User: A histidine on one of the target's helices stands out among the leucines and charged residues of this site. The target is a head-tail connector protein, and the binder is a 75-residue minibinder.

Target sequence: MEKVFWTPKQLRIQARLEPDDDSLDDQLSLYARAAVRSVEHGTKRVLYPPDQPLPDDAPANALQANEDIQLAILMMVAHWFDNPGAVNIGNITSEIPLGYRHLTDPHRWYSV

Starting binder: SSSSSMSESEIEELLEELEKEMSRLVREVHRAREKYLEAWDDGDDEDIEEEMEEYLKAWDKLEEALMRIAEVERR

Backbone model:
Amino acid sequence: MEKVFWTPKQLRIQARLEPDDDSLDDQLSLYARAAVRSVEHGTKRVLYPPDQPLPDDAPANALQANEDIQLAILMMVAHWFDNPGAVNIGNITSEIPLGYRHLTDPHRWYSV
Amino acid sequence: SSSSSMSESEIEELLEELEKEMSRLVREVHRAREKYLEAWDDGDDEDIEEEMEEYLKAWDKLEEALMRIAEVERR
């Protein structure tokens, strides 16, 4: 079962669509899944949805997506939605929203 | 001082204050989003427009705070 970090309405209004406009859901969902993977890579975490407790067998680096992480995901979705060429250029540093790292870096996993 | 006024410790204090403001604005954006979606579900067009504008303003404030943090860090 897929992990759910957002509602479709949240993605739509992030892209400045009306909450009931489902015409771009496939594109928004693709961006949101890519954003989750990007946050996992940058934080070295395995992300879990905010509305469920972590499972008993969650890895040591599990992180329930708090408000910072949820907002970072939405920021990346909006960035790619507004800048489709950013996805094609491949330079990750120039293709992330300003301030994104301030939302994600405090939650980075560091080995003890 | 001839090097633009702020010491390293003053910069660290400013960043700490900006991070606190960023955290407050993050919560404000989430609260405003919930209000906008609730207004949409209630169906009052005037409330929907007002809450949509408040949601967008909350995003603008947060983005401004993030830009200020980035400016301070470049120094």

How do they meet?

Advisor: That histidine, H102, touches both binder helices. The first helix also runs past target L71, I13 and P19, while the second meets Q14, M75 and L98. All structures and binding outcomes here are computed predictions, not measurements. Each round makes one or more swaps in the reference, the best design so far.

User: Binder D41 forms a salt bridge with target K9. What is the predicted binding consequence of D41Y?

Advisor: Decline. The variant has no reliable pose, so its contacts are unknown. Tyrosine cannot supply the negative charge that pairs with the lysine, which may explain the loss.

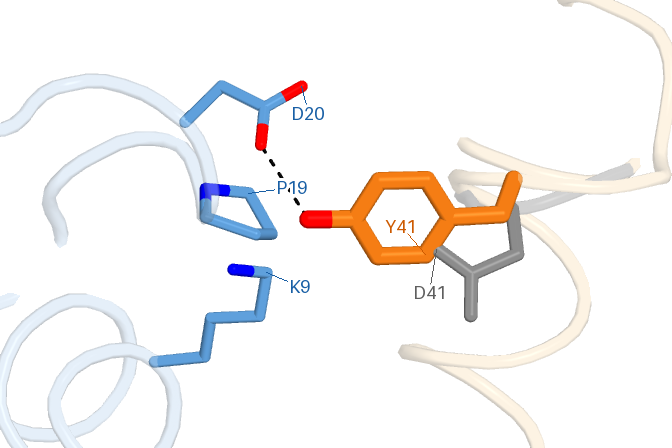
D41Y near target K9, P19 and D20, with the old side chain gray, the new one orange and target residues blue. In every panel, a dashed line is a polar contact in that particular model; the text goes by what most predictions agree on, which may be fewer bonds.

User: Binder E73 rests against target H102 and hydrogen-bonds to it. Is E73F expected to retain less affinity than the reference?

Advisor: Yes, it is predicted to retain less. Its placement is uncertain, but phenylalanine cannot make that hydrogen bond, and its ring may fit poorly here.

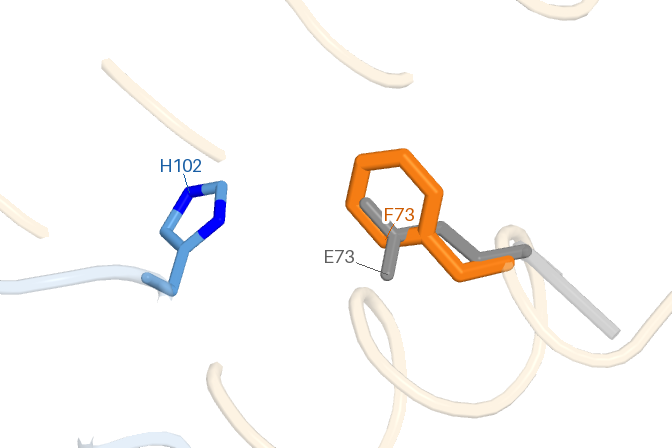
E73F beside target H102.

User: Binder L37 lies against target K9, I13 and P19. Is L37K favourable or unfavourable for binding?

Advisor: Unfavourable, by prediction, and no dependable pose emerges. Lysine probably suits this largely nonpolar patch badly, especially with the target's positive K9 nearby.

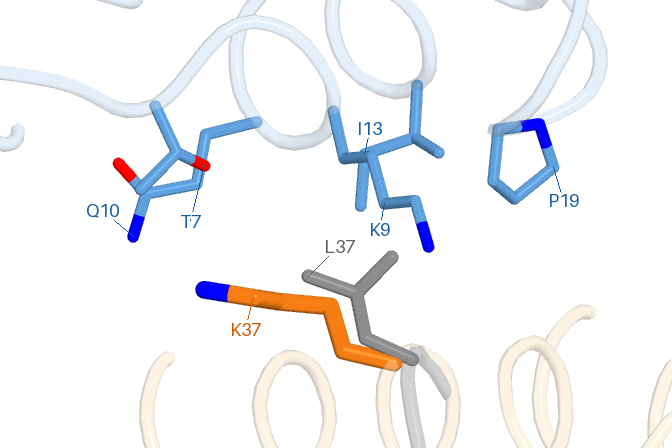
L37K laid onto the earlier pose, with target T7, K9, Q10, I13 and P19.

User: Binder R27 and D41 form salt bridges with target E67 and K9, respectively. Compared with the reference, does R27M with D41L improve binding?

Advisor: No, predicted binding declines sharply. The binder cannot be placed with confidence. Removing both charge pairs is a plausible cause, though their shares cannot be separated.

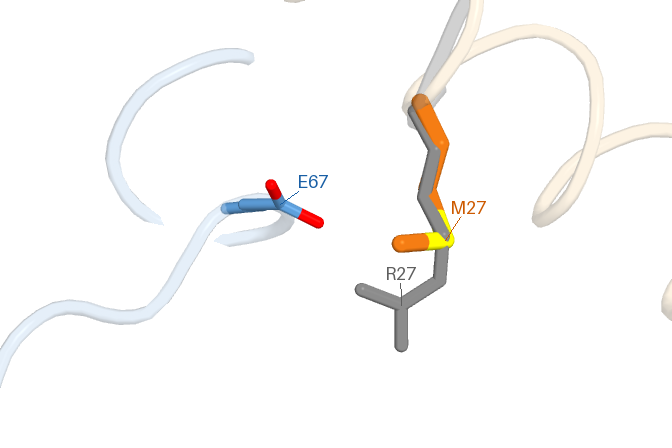
R27M laid onto the earlier pose, beside target E67.

User: R27H alone changes the arginine paired with target E67. What is the predicted effect on binding?

Advisor: None. It comes out about level, so the starting design remains the reference. Histidine hydrogen-bonds to target E67, suggesting that a full salt bridge is dispensable here.

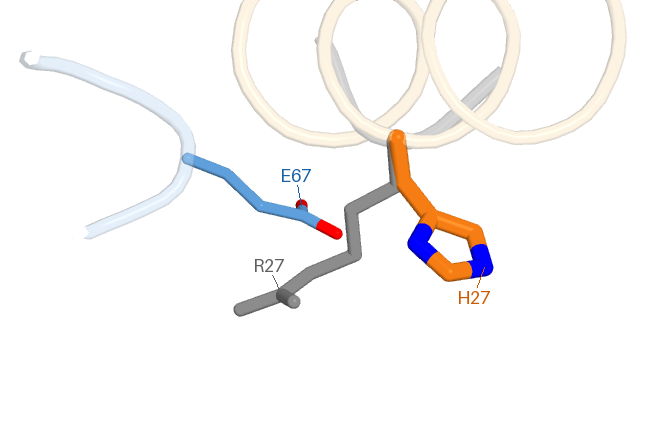
R27H beside target E67.

User: Binder D41 pairs with target K9, and binder I69 leans on target H102. Does D41E with I69K retain less affinity?

Advisor: Yes, the prediction is for less, with no trustworthy pose. Glutamate keeps the charge but adds length, while lysine puts a charge at a nonpolar contact. Either could be responsible.

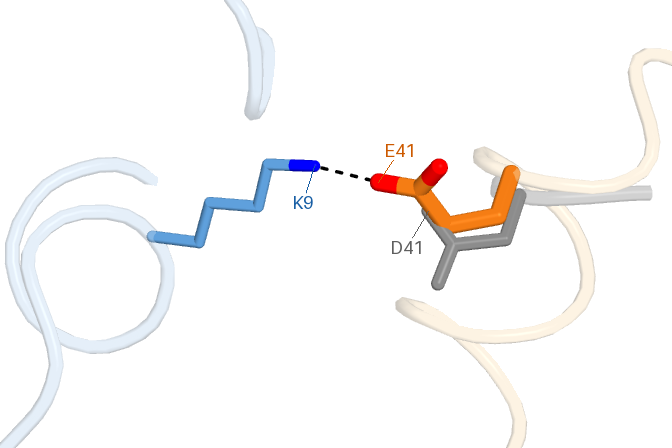
D41E beside target K9.

User: Binder L56, on the second helix, only grazes target R16. State whether L56F is favourable or unfavourable.

Advisor: Strongly favourable for predicted binding, and it becomes the reference. Phenylalanine settles against target R16, plausibly because an aromatic face suits arginine's flat, positive end. Elsewhere, binder H30 gains contact with target Q70, while binder M22 loses target L103, binder L62 eases off target L71, and binder R27 loses its salt bridge.

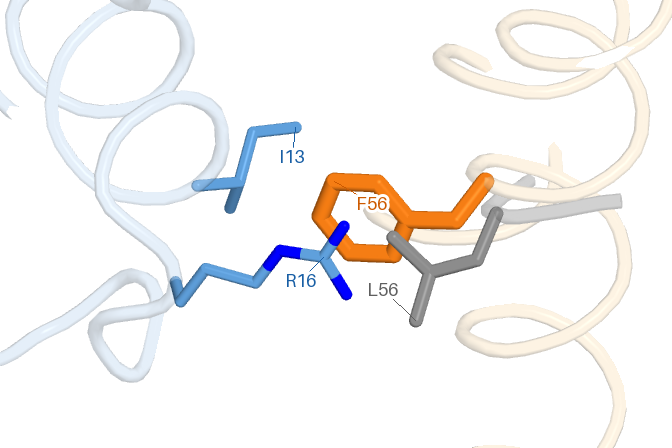
L56F with target I13 and R16.

User: Binder R27 now just brushes target E67, while binder W59 lies against target Q14, L71, L74 and M75. Does R27K with W59V improve on the reference?

Advisor: No, modelled binding is on a par, and neither swap is kept. Lysine still brushes target E67, and valine scarcely reaches target Q14 and R16. Binder H30 and L37 lose some packing, but binder D60 gains a salt bridge with target R16, and binder L62 meets target L71 and M75. Those gains may offset the missing ring.

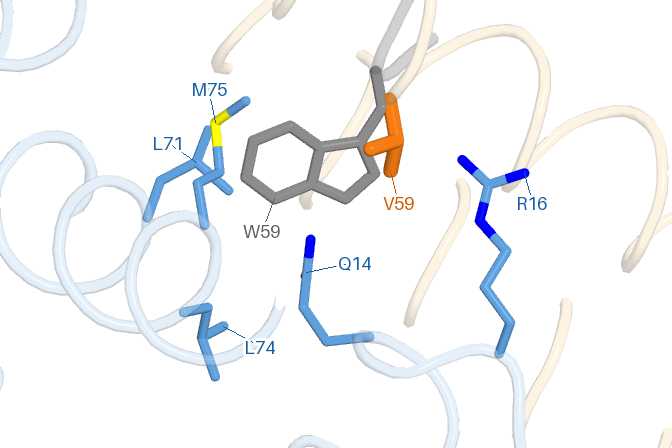
W59V with target Q14, R16, L71, L74 and M75.

User: Binder R33 sits against target Q10 and I13. Describe the predicted binding consequence of R33F.

Advisor: Decline. Phenylalanine touches the same residues, and binder F56 even gains contact with target I13, so the contacts do not explain the result.

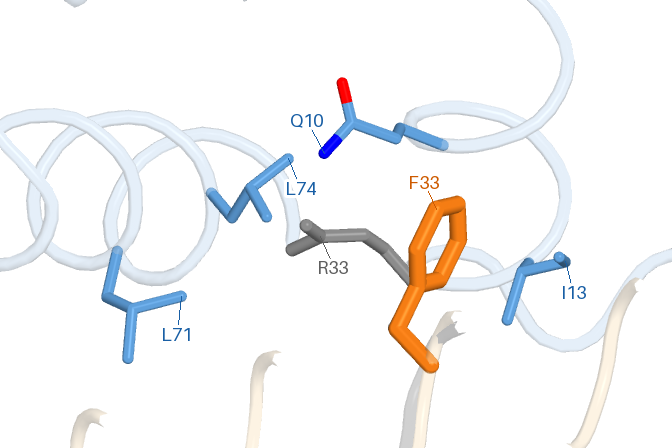
R33F with target Q10, I13, L71 and L74.

User: Binder M22 and I69 both touch target H102. Does M22K with I69M retain less affinity than the reference?

Advisor: No, it is predicted to hold more, and both swaps join L56F in the reference. Lysine forms a salt bridge with target D68, while methionine stays against H102. Binder L66 gains packing with target M75 and H102, and the backbone of binder A70 hydrogen-bonds to that histidine. The charge pair and a closer fit may both help, but neither swap is tested alone.

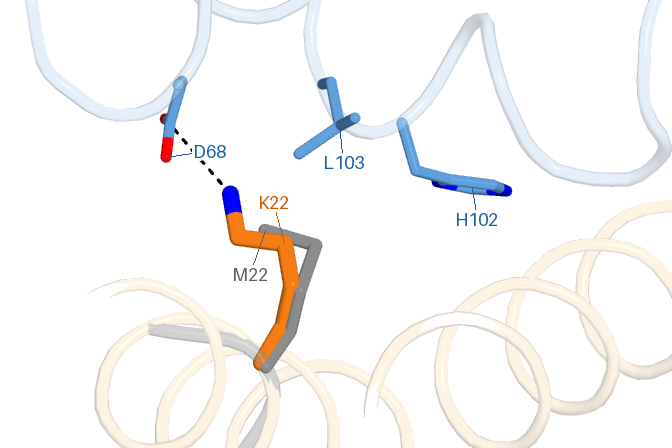
M22K with target D68, H102 and L103.

User: Binder Y36 rests on target I13 and P19. Is Y36W favourable or unfavourable?

Advisor: Strongly unfavourable for computed binding. Tryptophan keeps target I13 but loses P19. Aromatic rings often stack well on proline, and the larger ring may be unable to sit as tyrosine does.

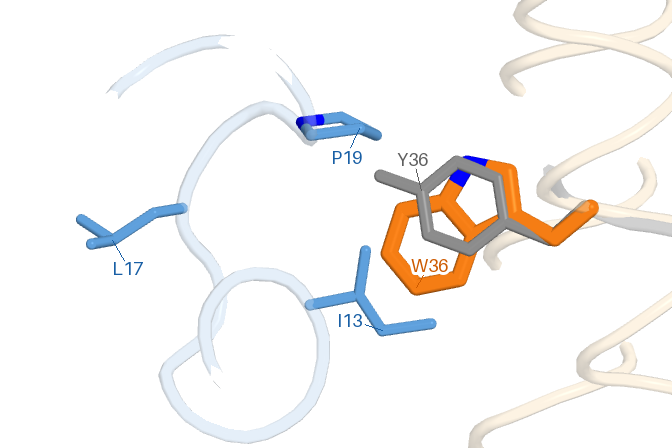
Y36W with target I13, L17 and P19.

User: Binder E34 has no lasting target contact, whereas Y36 meets target I13 and P19. Against the reference, does E34K with Y36W improve binding?

Advisor: No, predicted binding again falls steeply. Lysine finds no steady partner, and tryptophan again keeps only target I13. Binder L37 also loses target P19, and binder L66 and A70 lose their contacts with target H102. Y36W alone seems sufficient to explain a large drop.

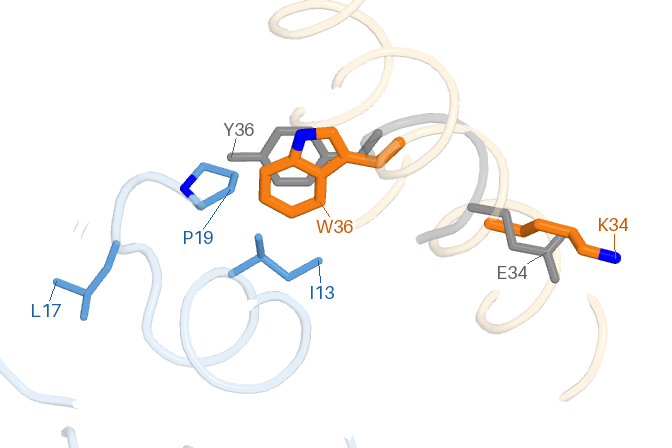
Y36W and E34K with target I13, L17 and P19.

User: Binder S5, in a loop, and E13, on the first helix, make no consistent target contact. What is the expected binding effect of S5D with E13K?

Advisor: None. The result is roughly level and the reference stands. Neither new residue engages the target, which probably explains why the charge changes matter so little.

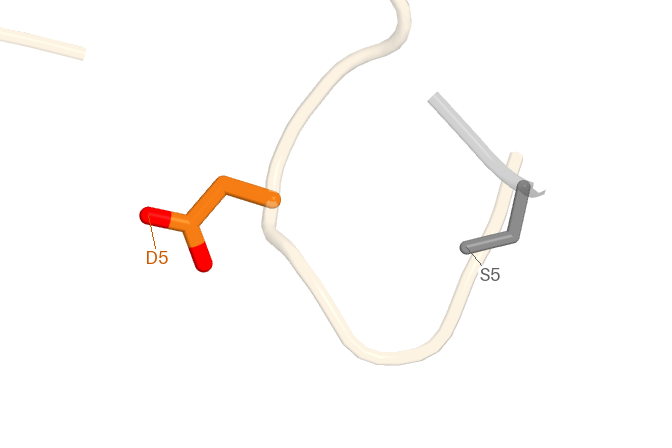
S5D with the old binder laid onto the new pose and no target residue close enough to draw.

User: Binder E73 now touches target H102 without a hydrogen bond. Does E73D retain less affinity?

Advisor: No, it is predicted to retain about the same, and it is not adopted. Aspartate still reaches the histidine. Given the earlier E73F result, polarity or charge may matter more here than length.

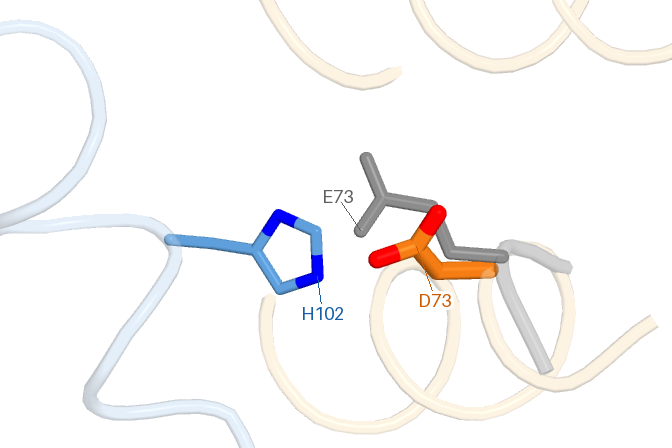
E73D beside target H102.

User: Binder H30 hydrogen-bonds to the backbone of target E67 and nestles against E67, Q70 and L71. Binder E73 touches target H102. Is H30M with E73D favourable or unfavourable?

Advisor: Unfavourable for predicted binding. Methionine touches target W6, E67 and L71 but loses Q70 and the hydrogen bond, while aspartate keeps target H102. Since E73D alone looks neutral, H30M is the likelier cause.

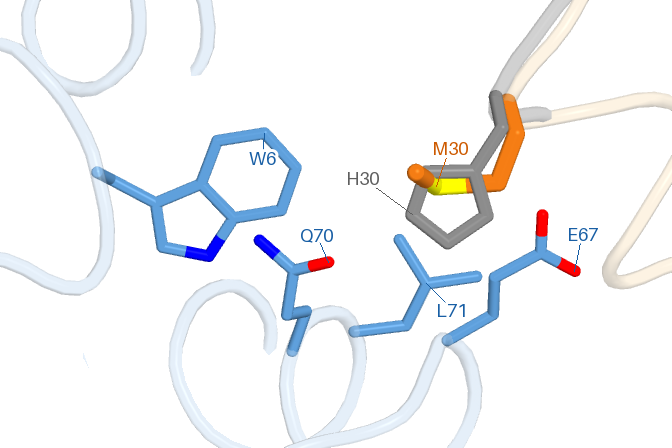
H30M with target W6, E67, Q70 and L71.

User: Now H30M replaces that same histidine alongside R31A, whose arginine has no steady partner on the target. Is binding improved over the reference?

Advisor: No, modelled binding declines. Methionine meets target E67 and L71 without the hydrogen bond, and alanine makes no lasting contact. Both H30M rounds suggest that nonpolar packing does not replace the histidine's polar contact.

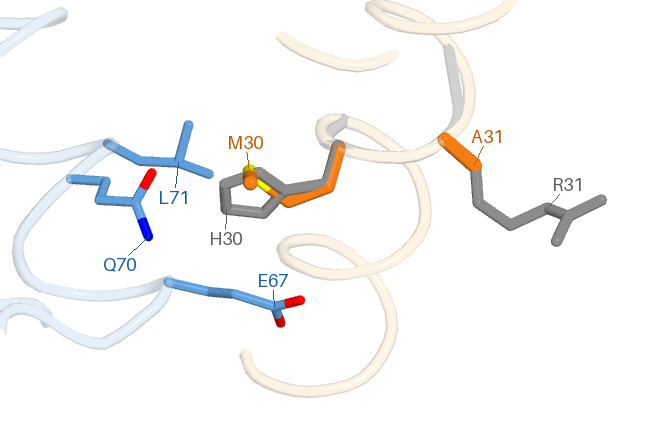
H30M and R31A with target E67, Q70 and L71.

User: Binder L62 makes only glancing contact with target L71. Sum up the predicted binding consequence of L62E.

Advisor: Decline, and a large one. No convincing pose emerges. Glutamate may bury an unpaired charge near the target's leucines or disturb the packing between the binder's own helices.

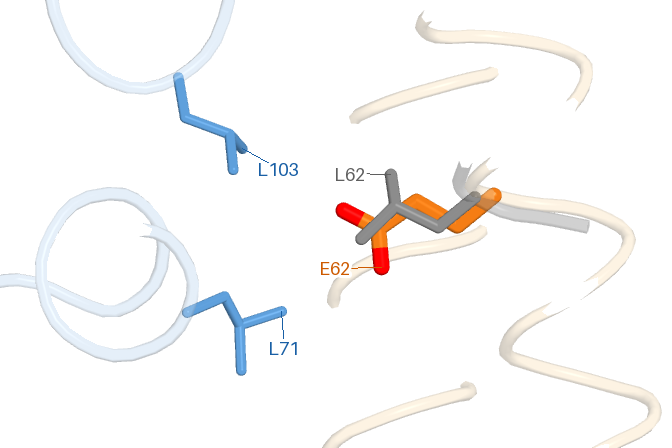
L62E laid onto the earlier pose, with target L71 and L103.

User: Binder Y36 contacts target I13 and P19, and binder M69 contacts target H102. Does Y36M with M69H retain less affinity than the reference?

Advisor: Yes, far less by prediction. The new histidine still meets target H102, but the new methionine keeps only target I13. Binder L37 trades target P19 for Q10, binder R33 loses target Q10, and binder W40 loses target E18. Losing the proline echoes Y36W and points to position 36, although M69H may contribute.

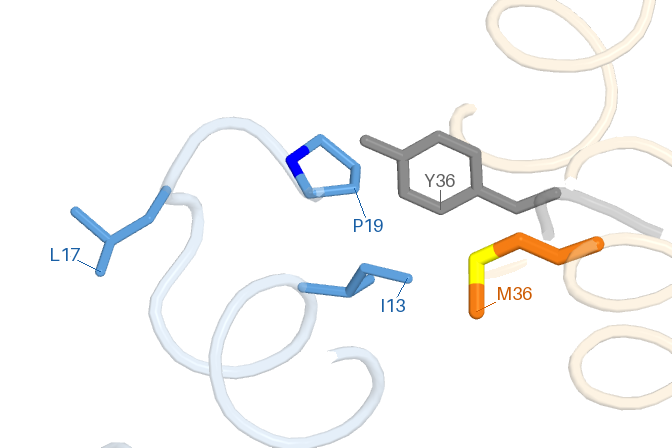
Y36M with target I13, L17 and P19.

User: Which design comes out best overall?

Advisor: The one carrying M22K, L56F and I69M. Its predicted binding is far better than the starting design's, and its interface is modelled with confidence.

Final binder: SSSSSMSESEIEELLEELEKEKSRLVREVHRAREKYLEAWDDGDDEDIEEEMEEYFKAWDKLEEALMRMAEVERR

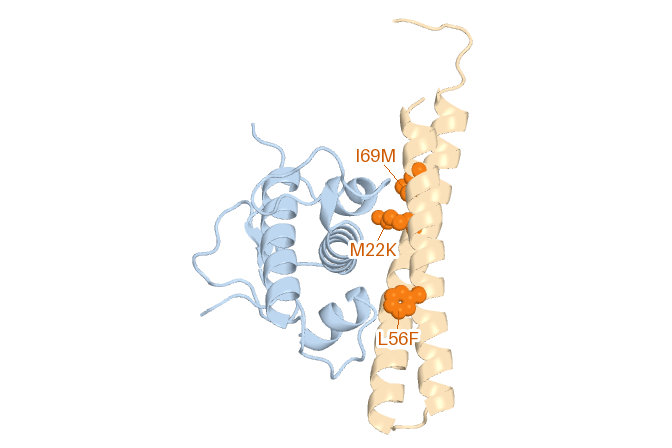
The whole final complex, with the target pale blue, the binder pale orange and the side chains that differ from the start as orange spheres.

User: What does this target want from a binder?

Advisor: The predictions favour phenylalanine at binder position 56 against target R16, the clearest gain from a single swap. They also favour tyrosine at 36 and leucine at 37 over target I13 and P19. Binder W40 and Y55 add packing and hydrogen bonds nearby, though no swap tests them.

Among the binder's polar positions, the predictions favour histidine at 30 for the backbone of target E67, arginine at 33, and aspartate at 41 opposite target K9. Around target D68 and H102, they favour lysine at 22 together with methionine at 69, and either acidic residue at 73. Binder positions 27 and 59 appear to have some latitude.

The changes to avoid, on these predictions, are a charge in place of binder L37 or L62, phenylalanine at 33 or 73, methionine at 30, an uncharged residue at 41, and replacements at 36 that give up the target's P19.